A minibinder against an HxlR family regulator

A tryptophan on one of the target's helices was the landmark of this site, with several binder side chains gathered around it. The target was an HxlR family transcriptional regulator from Hyphomicrobiales, possibly just one domain of it, and the binder had 68 residues in three helices. All structures and binding effects here were estimated by modeling, and none was tested experimentally.

Target sequence: MEQRDRPMGHCTRANEVISLVGDKWTVHIVMLLTQGKRRFTEIERAVDGISRKMLTVTLRALERDGFVERTVYPTVPLRVEYCLTDLGFEMAEPLRALGNWAIANQERVFDARRRFDGQAGETMAINAHKERR

Starting binder sequence: SSSSEASELFQFLMYQLSQVIEEYPDGSAEEVFDEFISQVKEEYGVEFSEEDKEAIRSFVRFLFEHIQ

That tryptophan, W101, met the binder's L9, L13, F48 and D52. The binder's first helix also crossed the target's I18, V21 and G22, while its third ran past L98, P94 and L87. Each variant was made from the running best, initially this starting design, and compared with it.

The first variant was E22N, at a first-helix glutamate that only grazed the target's N15. Predicted binding was essentially unchanged, and the swap was dropped. The asparagine formed a hydrogen bond with N15, but such a bond near solvent may do little more than replace one to water.

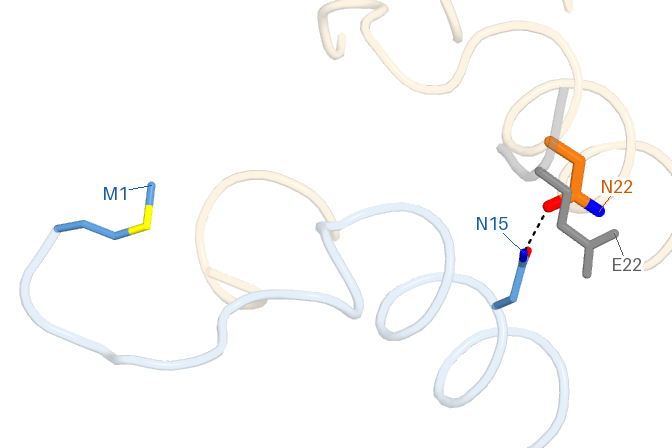
E22N near the target's M1 and N15, with the old side chain gray, the new one orange and target residues blue. Throughout, dashed lines are the polar contacts of just the one model drawn; a bond that most other predictions lack is treated as absent in the text.

Y24F removed the hydroxyl from a binder loop tyrosine that had no lasting contact with the target. The variant scored level with the running best and was not kept. The phenylalanine also stayed clear of the target.

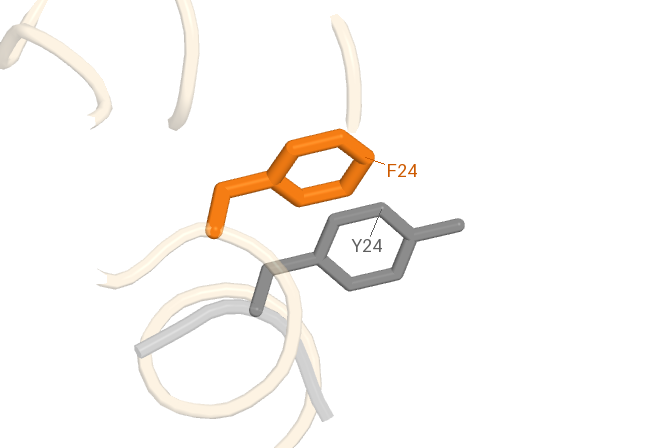
Y24F, with no target residue close enough to be drawn.

Next came L9H with D26Q. The binder's L9 lay against the target's W101, A102, Q106 and V109, whereas D26, in a loop, had no regular partner. The calculation disfavored the pair. H9 hydrogen-bonded to the backbone of Q106 and touched V109 and F110, but left W101 and A102, while Q26 reached the target's R6. Losing the leucine's nonpolar fit was the likelier cost, although the swaps were not separated.

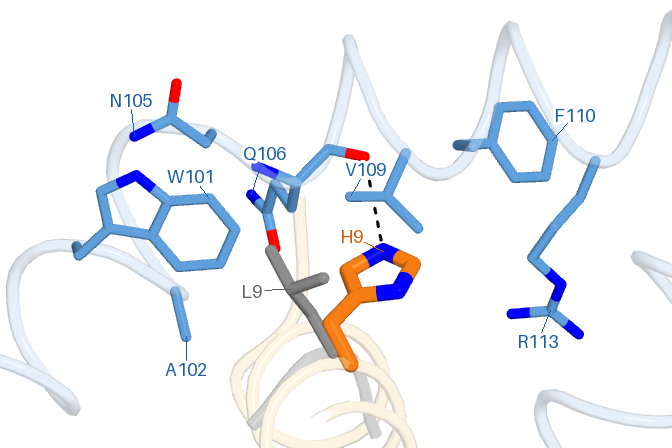
L9H among the target's W101, A102, N105, Q106, V109, F110 and R113.

L17W and A55T enlarged two binder residues, L17 resting on the target's I18 and A55 on its A97. The predicted effect was strongly negative. The model could not place this binder reliably, so there were no new contacts to read. The bulky indole may have lacked room, though threonine, a poorer helix former than alanine, could have contributed.

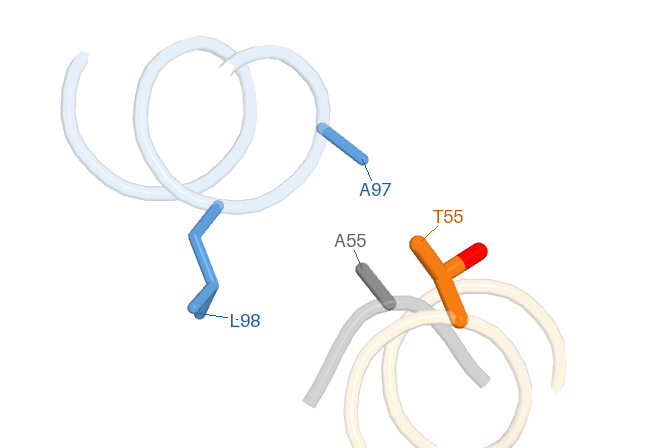
A55T beside the target's A97 and L98, with the variant laid onto the earlier design's pose.

In the third helix, S58V replaced a serine at the fringe of the target's P94. The calculation had no real preference, and the serine stayed. Valine settled against P94, and the binder's F59 picked up the target's L95, but the extra packing brought no evident gain.

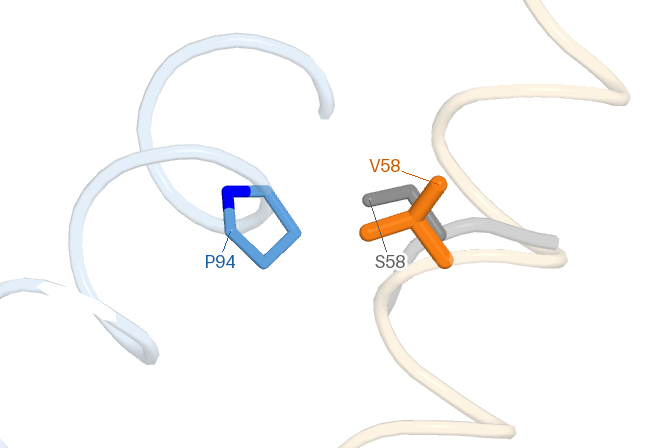
S58V next to the target's P94.

S18G removed a binder side chain that hydrogen-bonded to the target's N15. It scored about the same as the running best and was set aside. Glycine only brushed N15 and I18, so the serine's bond seemed dispensable.

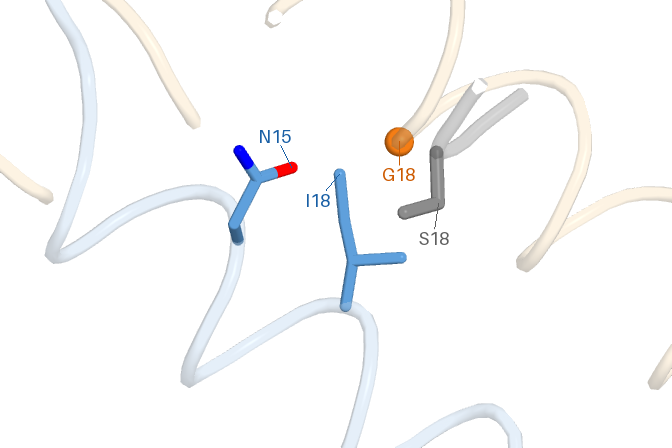
S18G near the target's N15 and I18.

L17R returned to the leucine on the target's I18, this time as a lone swap. Predicted binding was sharply reduced, and no trustworthy placement emerged. Arginine would bring a charge onto a nonpolar contact. Taken with the tryptophan variant, this suggested that the position needed a hydrophobic side chain of moderate size.

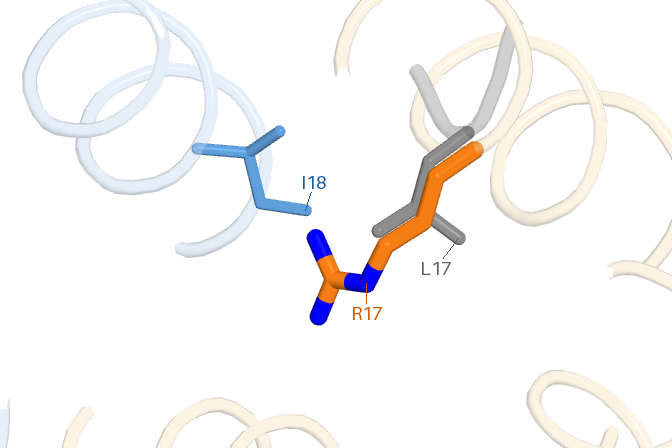
L17R beside the target's I18.

One helical turn earlier, L13Y changed a leucine that leaned on the target's W101. This variant was inferior by the score, and its position on the target was uncertain. The longer, rigid tyrosine probably fitted poorly in the space beside the indole.

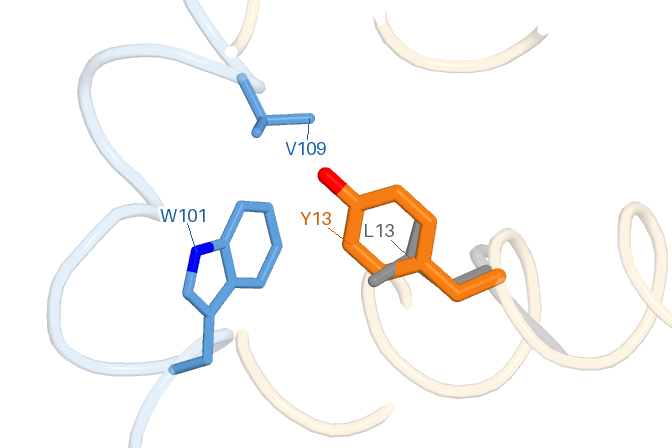
L13Y with the target's W101 and V109.

S7L and E22R came together, at binder residues that only skimmed the target's K24 and N15, respectively. The calculation favored this variant, and it became the running best. L7 lay against K24, and the binder's F59 gained L95, while R22 remained marginal to N15. Leucine can cover the aliphatic stem of a lysine and suits a helix better than serine, but the charge reversal at position 22 might also have helped.

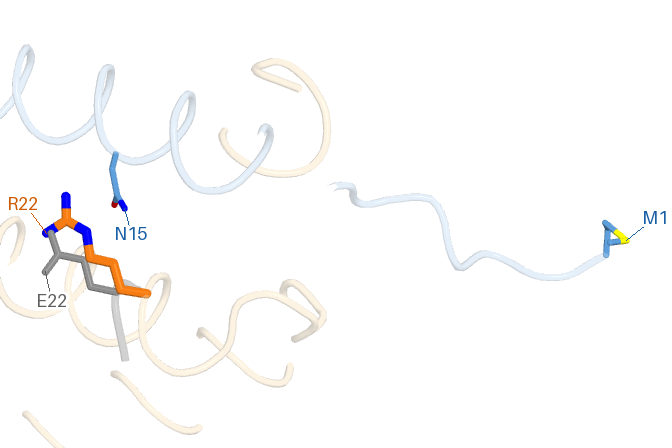
E22R near the target's M1 and N15.

F64M replaced a third-helix phenylalanine that touched the target's H10. The predicted effect was positive, and the methionine was carried forward. In this model it held no consistent contact with the target, so the contacts did not explain the gain.

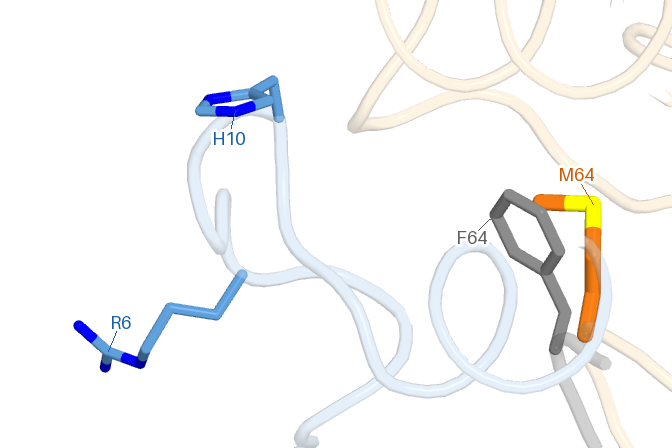
F64M near the target's R6 and H10.

G27A added a methyl group to a binder loop glycine away from the interface. It scored below the running best. Alanine did not engage the target either; elsewhere, the binder's Y44 gained the target's V109 and its L9 lost N105. Glycine may have allowed a loop conformation that alanine strained.

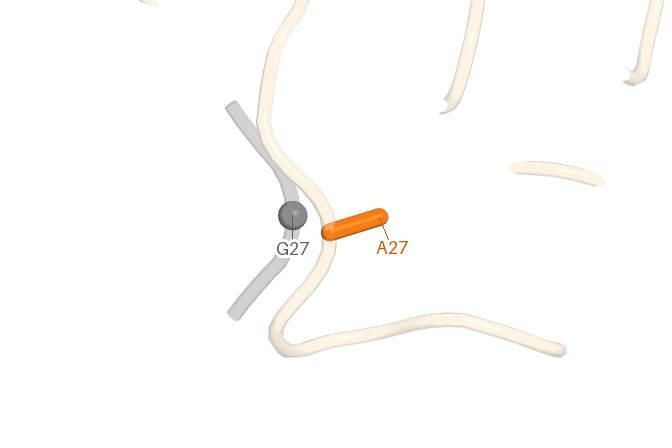
G27A, with no target residue within drawing range.

The following variant combined Y44L and I67F. The binder's Y44, in the second helix, had no persistent partner in the running best. Its I67 touched the target's R13, V17, F67 and L87, with a backbone hydrogen bond to R13. Predicted binding was improved, and both swaps were kept. L44 reached the target's V109, while the new phenylalanine retained the isoleucine's neighbors and added A14, including a hydrogen bond between backbones. The binder's H66 also gained L87, and its S18 lost I18. Better nonpolar packing at either position could have been responsible.

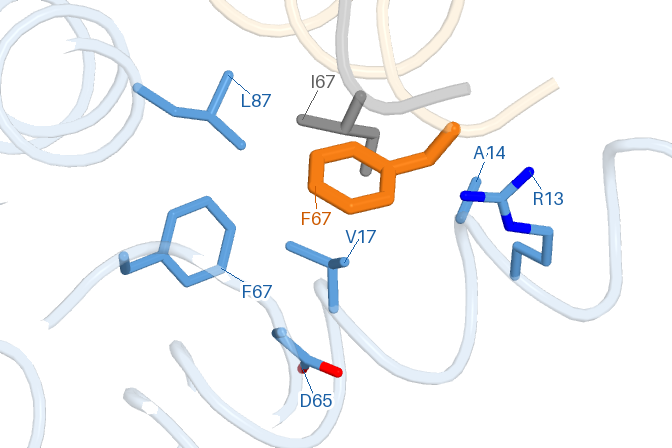
I67F among the target's R13, A14, V17, D65, F67 and L87, with the old binder laid onto the new pose.

D52E lengthened a third-helix aspartate that both touched and hydrogen-bonded to the target's W101. The predicted effect was neutral, so aspartate remained. Glutamate kept the contact without the hydrogen bond, which suggested that the bond mattered little.

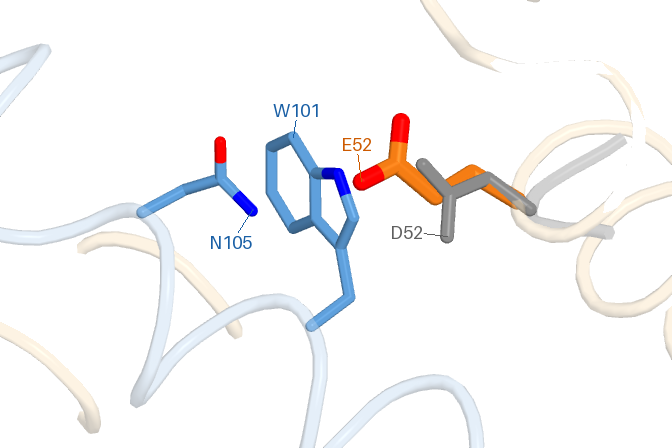
D52E beside the target's W101 and N105.

E5A and F67L trimmed side chains at opposite ends of the binder. E5 lay against the target's Q106 and F110, and the binder's F67 against R13, A14, V17, F67 and L87. The variant was neither superior nor inferior by the score and was not adopted. Alanine kept both of the glutamate's partners, while leucine gave up A14 and L87. Unless the swaps offset each other, an aromatic ring was not essential at position 67.

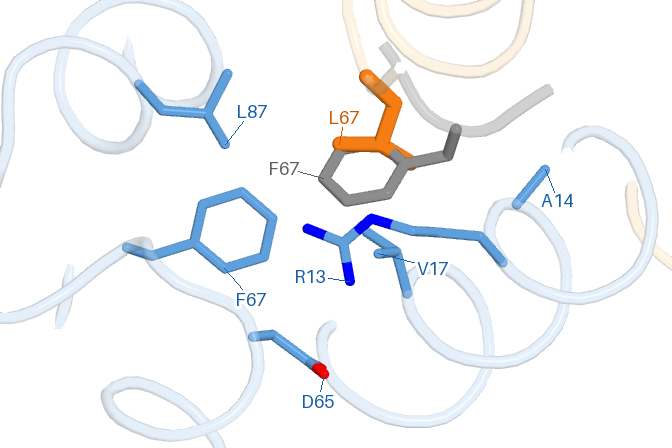
F67L among the target's R13, A14, V17, D65, F67 and L87.

I21F changed a residue late in the first helix that touched the target's C11. This variant scored above the running best and replaced it. The ring lay on the target's A14 and I18 instead, while the binder's F67 gave up its packing against A14. The small alanine plausibly left room for a larger side chain, which extended the nonpolar cover over I18.

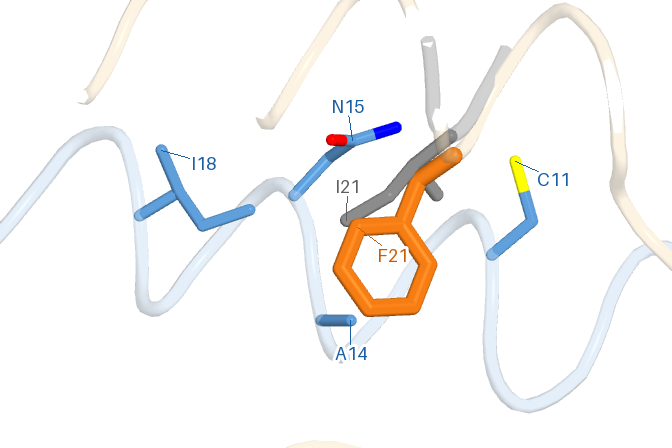
I21F with the target's C11, A14, N15 and I18.

S18K was then paired with D52E. The binder's S18 hydrogen-bonded to the target's N15, and D52 now simply rested on W101. Predicted binding was reduced. Lysine stretched across N15 and I18 and hydrogen-bonded to the target's S19, while E52 stayed on W101. D52E had been neutral alone, albeit in an earlier design, so suspicion fell on the lysine. As glycine had been tolerated here, added bulk or charge was a likelier cause than the lost serine bond.

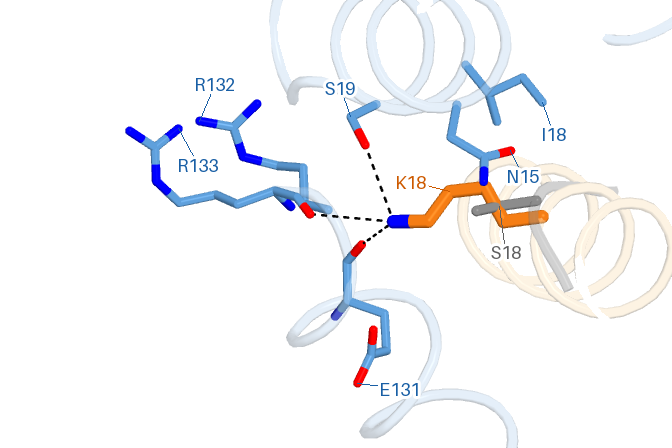
S18K with the target's N15, I18, S19, E131, R132 and R133.

Another variant joined D52E to F12E, changing the aspartate on W101 and a first-helix phenylalanine with no stable target contact. It was disfavored by the calculation. E52 again touched W101, and E12 came only to the edge of the target's R113, while the binder's E8 lost its salt bridge to that arginine. F12E was the likelier culprit, perhaps disturbing the bridge or removing packing within the binder.

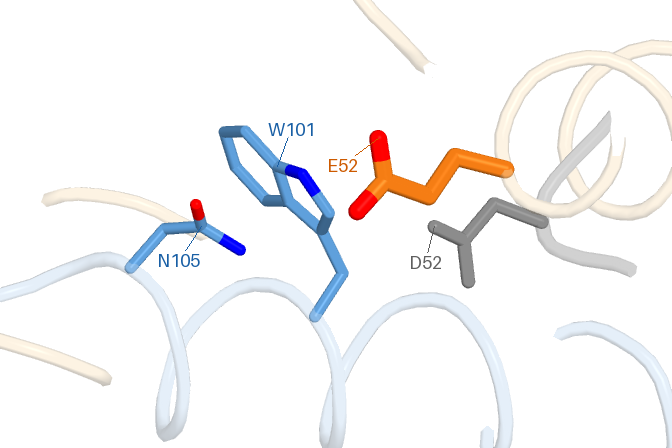
D52E, from the variant with F12E, near the target's W101 and N105.

R22N and E23D altered the end of the first helix, where R22 grazed the target's C11 and N15 and E23 had no firm partner. Predicted binding stayed about the same, and neither swap was retained. N22 hydrogen-bonded to N15, again without evident benefit, and D23 remained off the target.

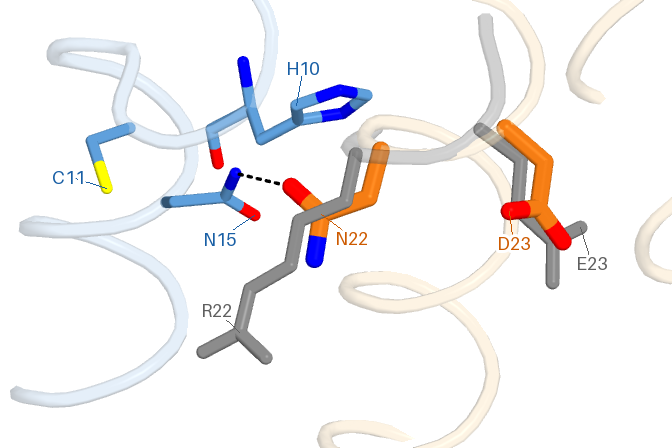
R22N and E23D near the target's H10, C11 and N15.

The best design overall was therefore the I21F variant, carrying S7L, I21F, E22R, Y44L, F64M and I67F. It scored far above the start, and its interface was modeled with confidence. In that model M64 did touch the target's H10, while L44 was no longer a regular contact.

Final binder sequence: SSSSEALELFQFLMYQLSQVFREYPDGSAEEVFDEFISQVKEELGVEFSEEDKEAIRSFVRFLMEHFQ

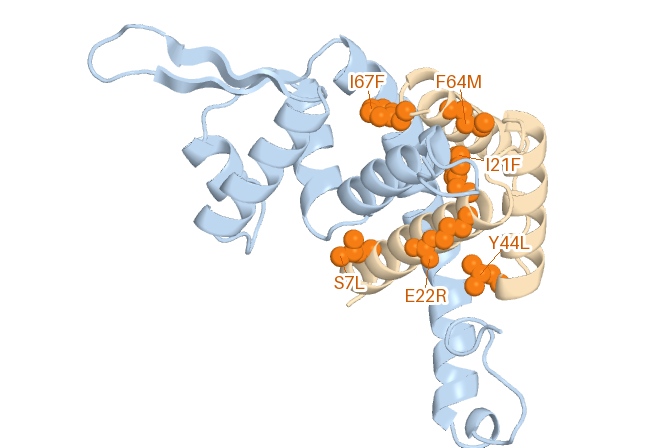
The final complex, with the target pale blue, the binder pale orange and side chains that differ from the start as orange spheres.

For this target, the predictions favored a largely nonpolar binder face. They favored leucine at binder positions 9 and 13 against the target's W101, and at 17 against I18, with phenylalanine at 21 covering A14 and I18. Position 67 appeared to accept different hydrophobic side chains near the target's V17 and F67, and leucine at 7, against K24, was part of a favored pair. The binder's F10, M14, I56, F59, F62 and L63 filled out the modeled interface but were never varied.

Hydrogen bonds to the target's N15 and W101 earned little, and binder positions 22 and 52 tolerated different polar residues. The predictions favored keeping position 18 small, glycine at 27, and F12 along with the salt bridge from the binder's E8 to the target's R113. They argued against arginine at 17 and tyrosine at 13 and, less certainly because these came in pairs, against tryptophan at 17, histidine at 9, lysine at 18 and glutamate at 12.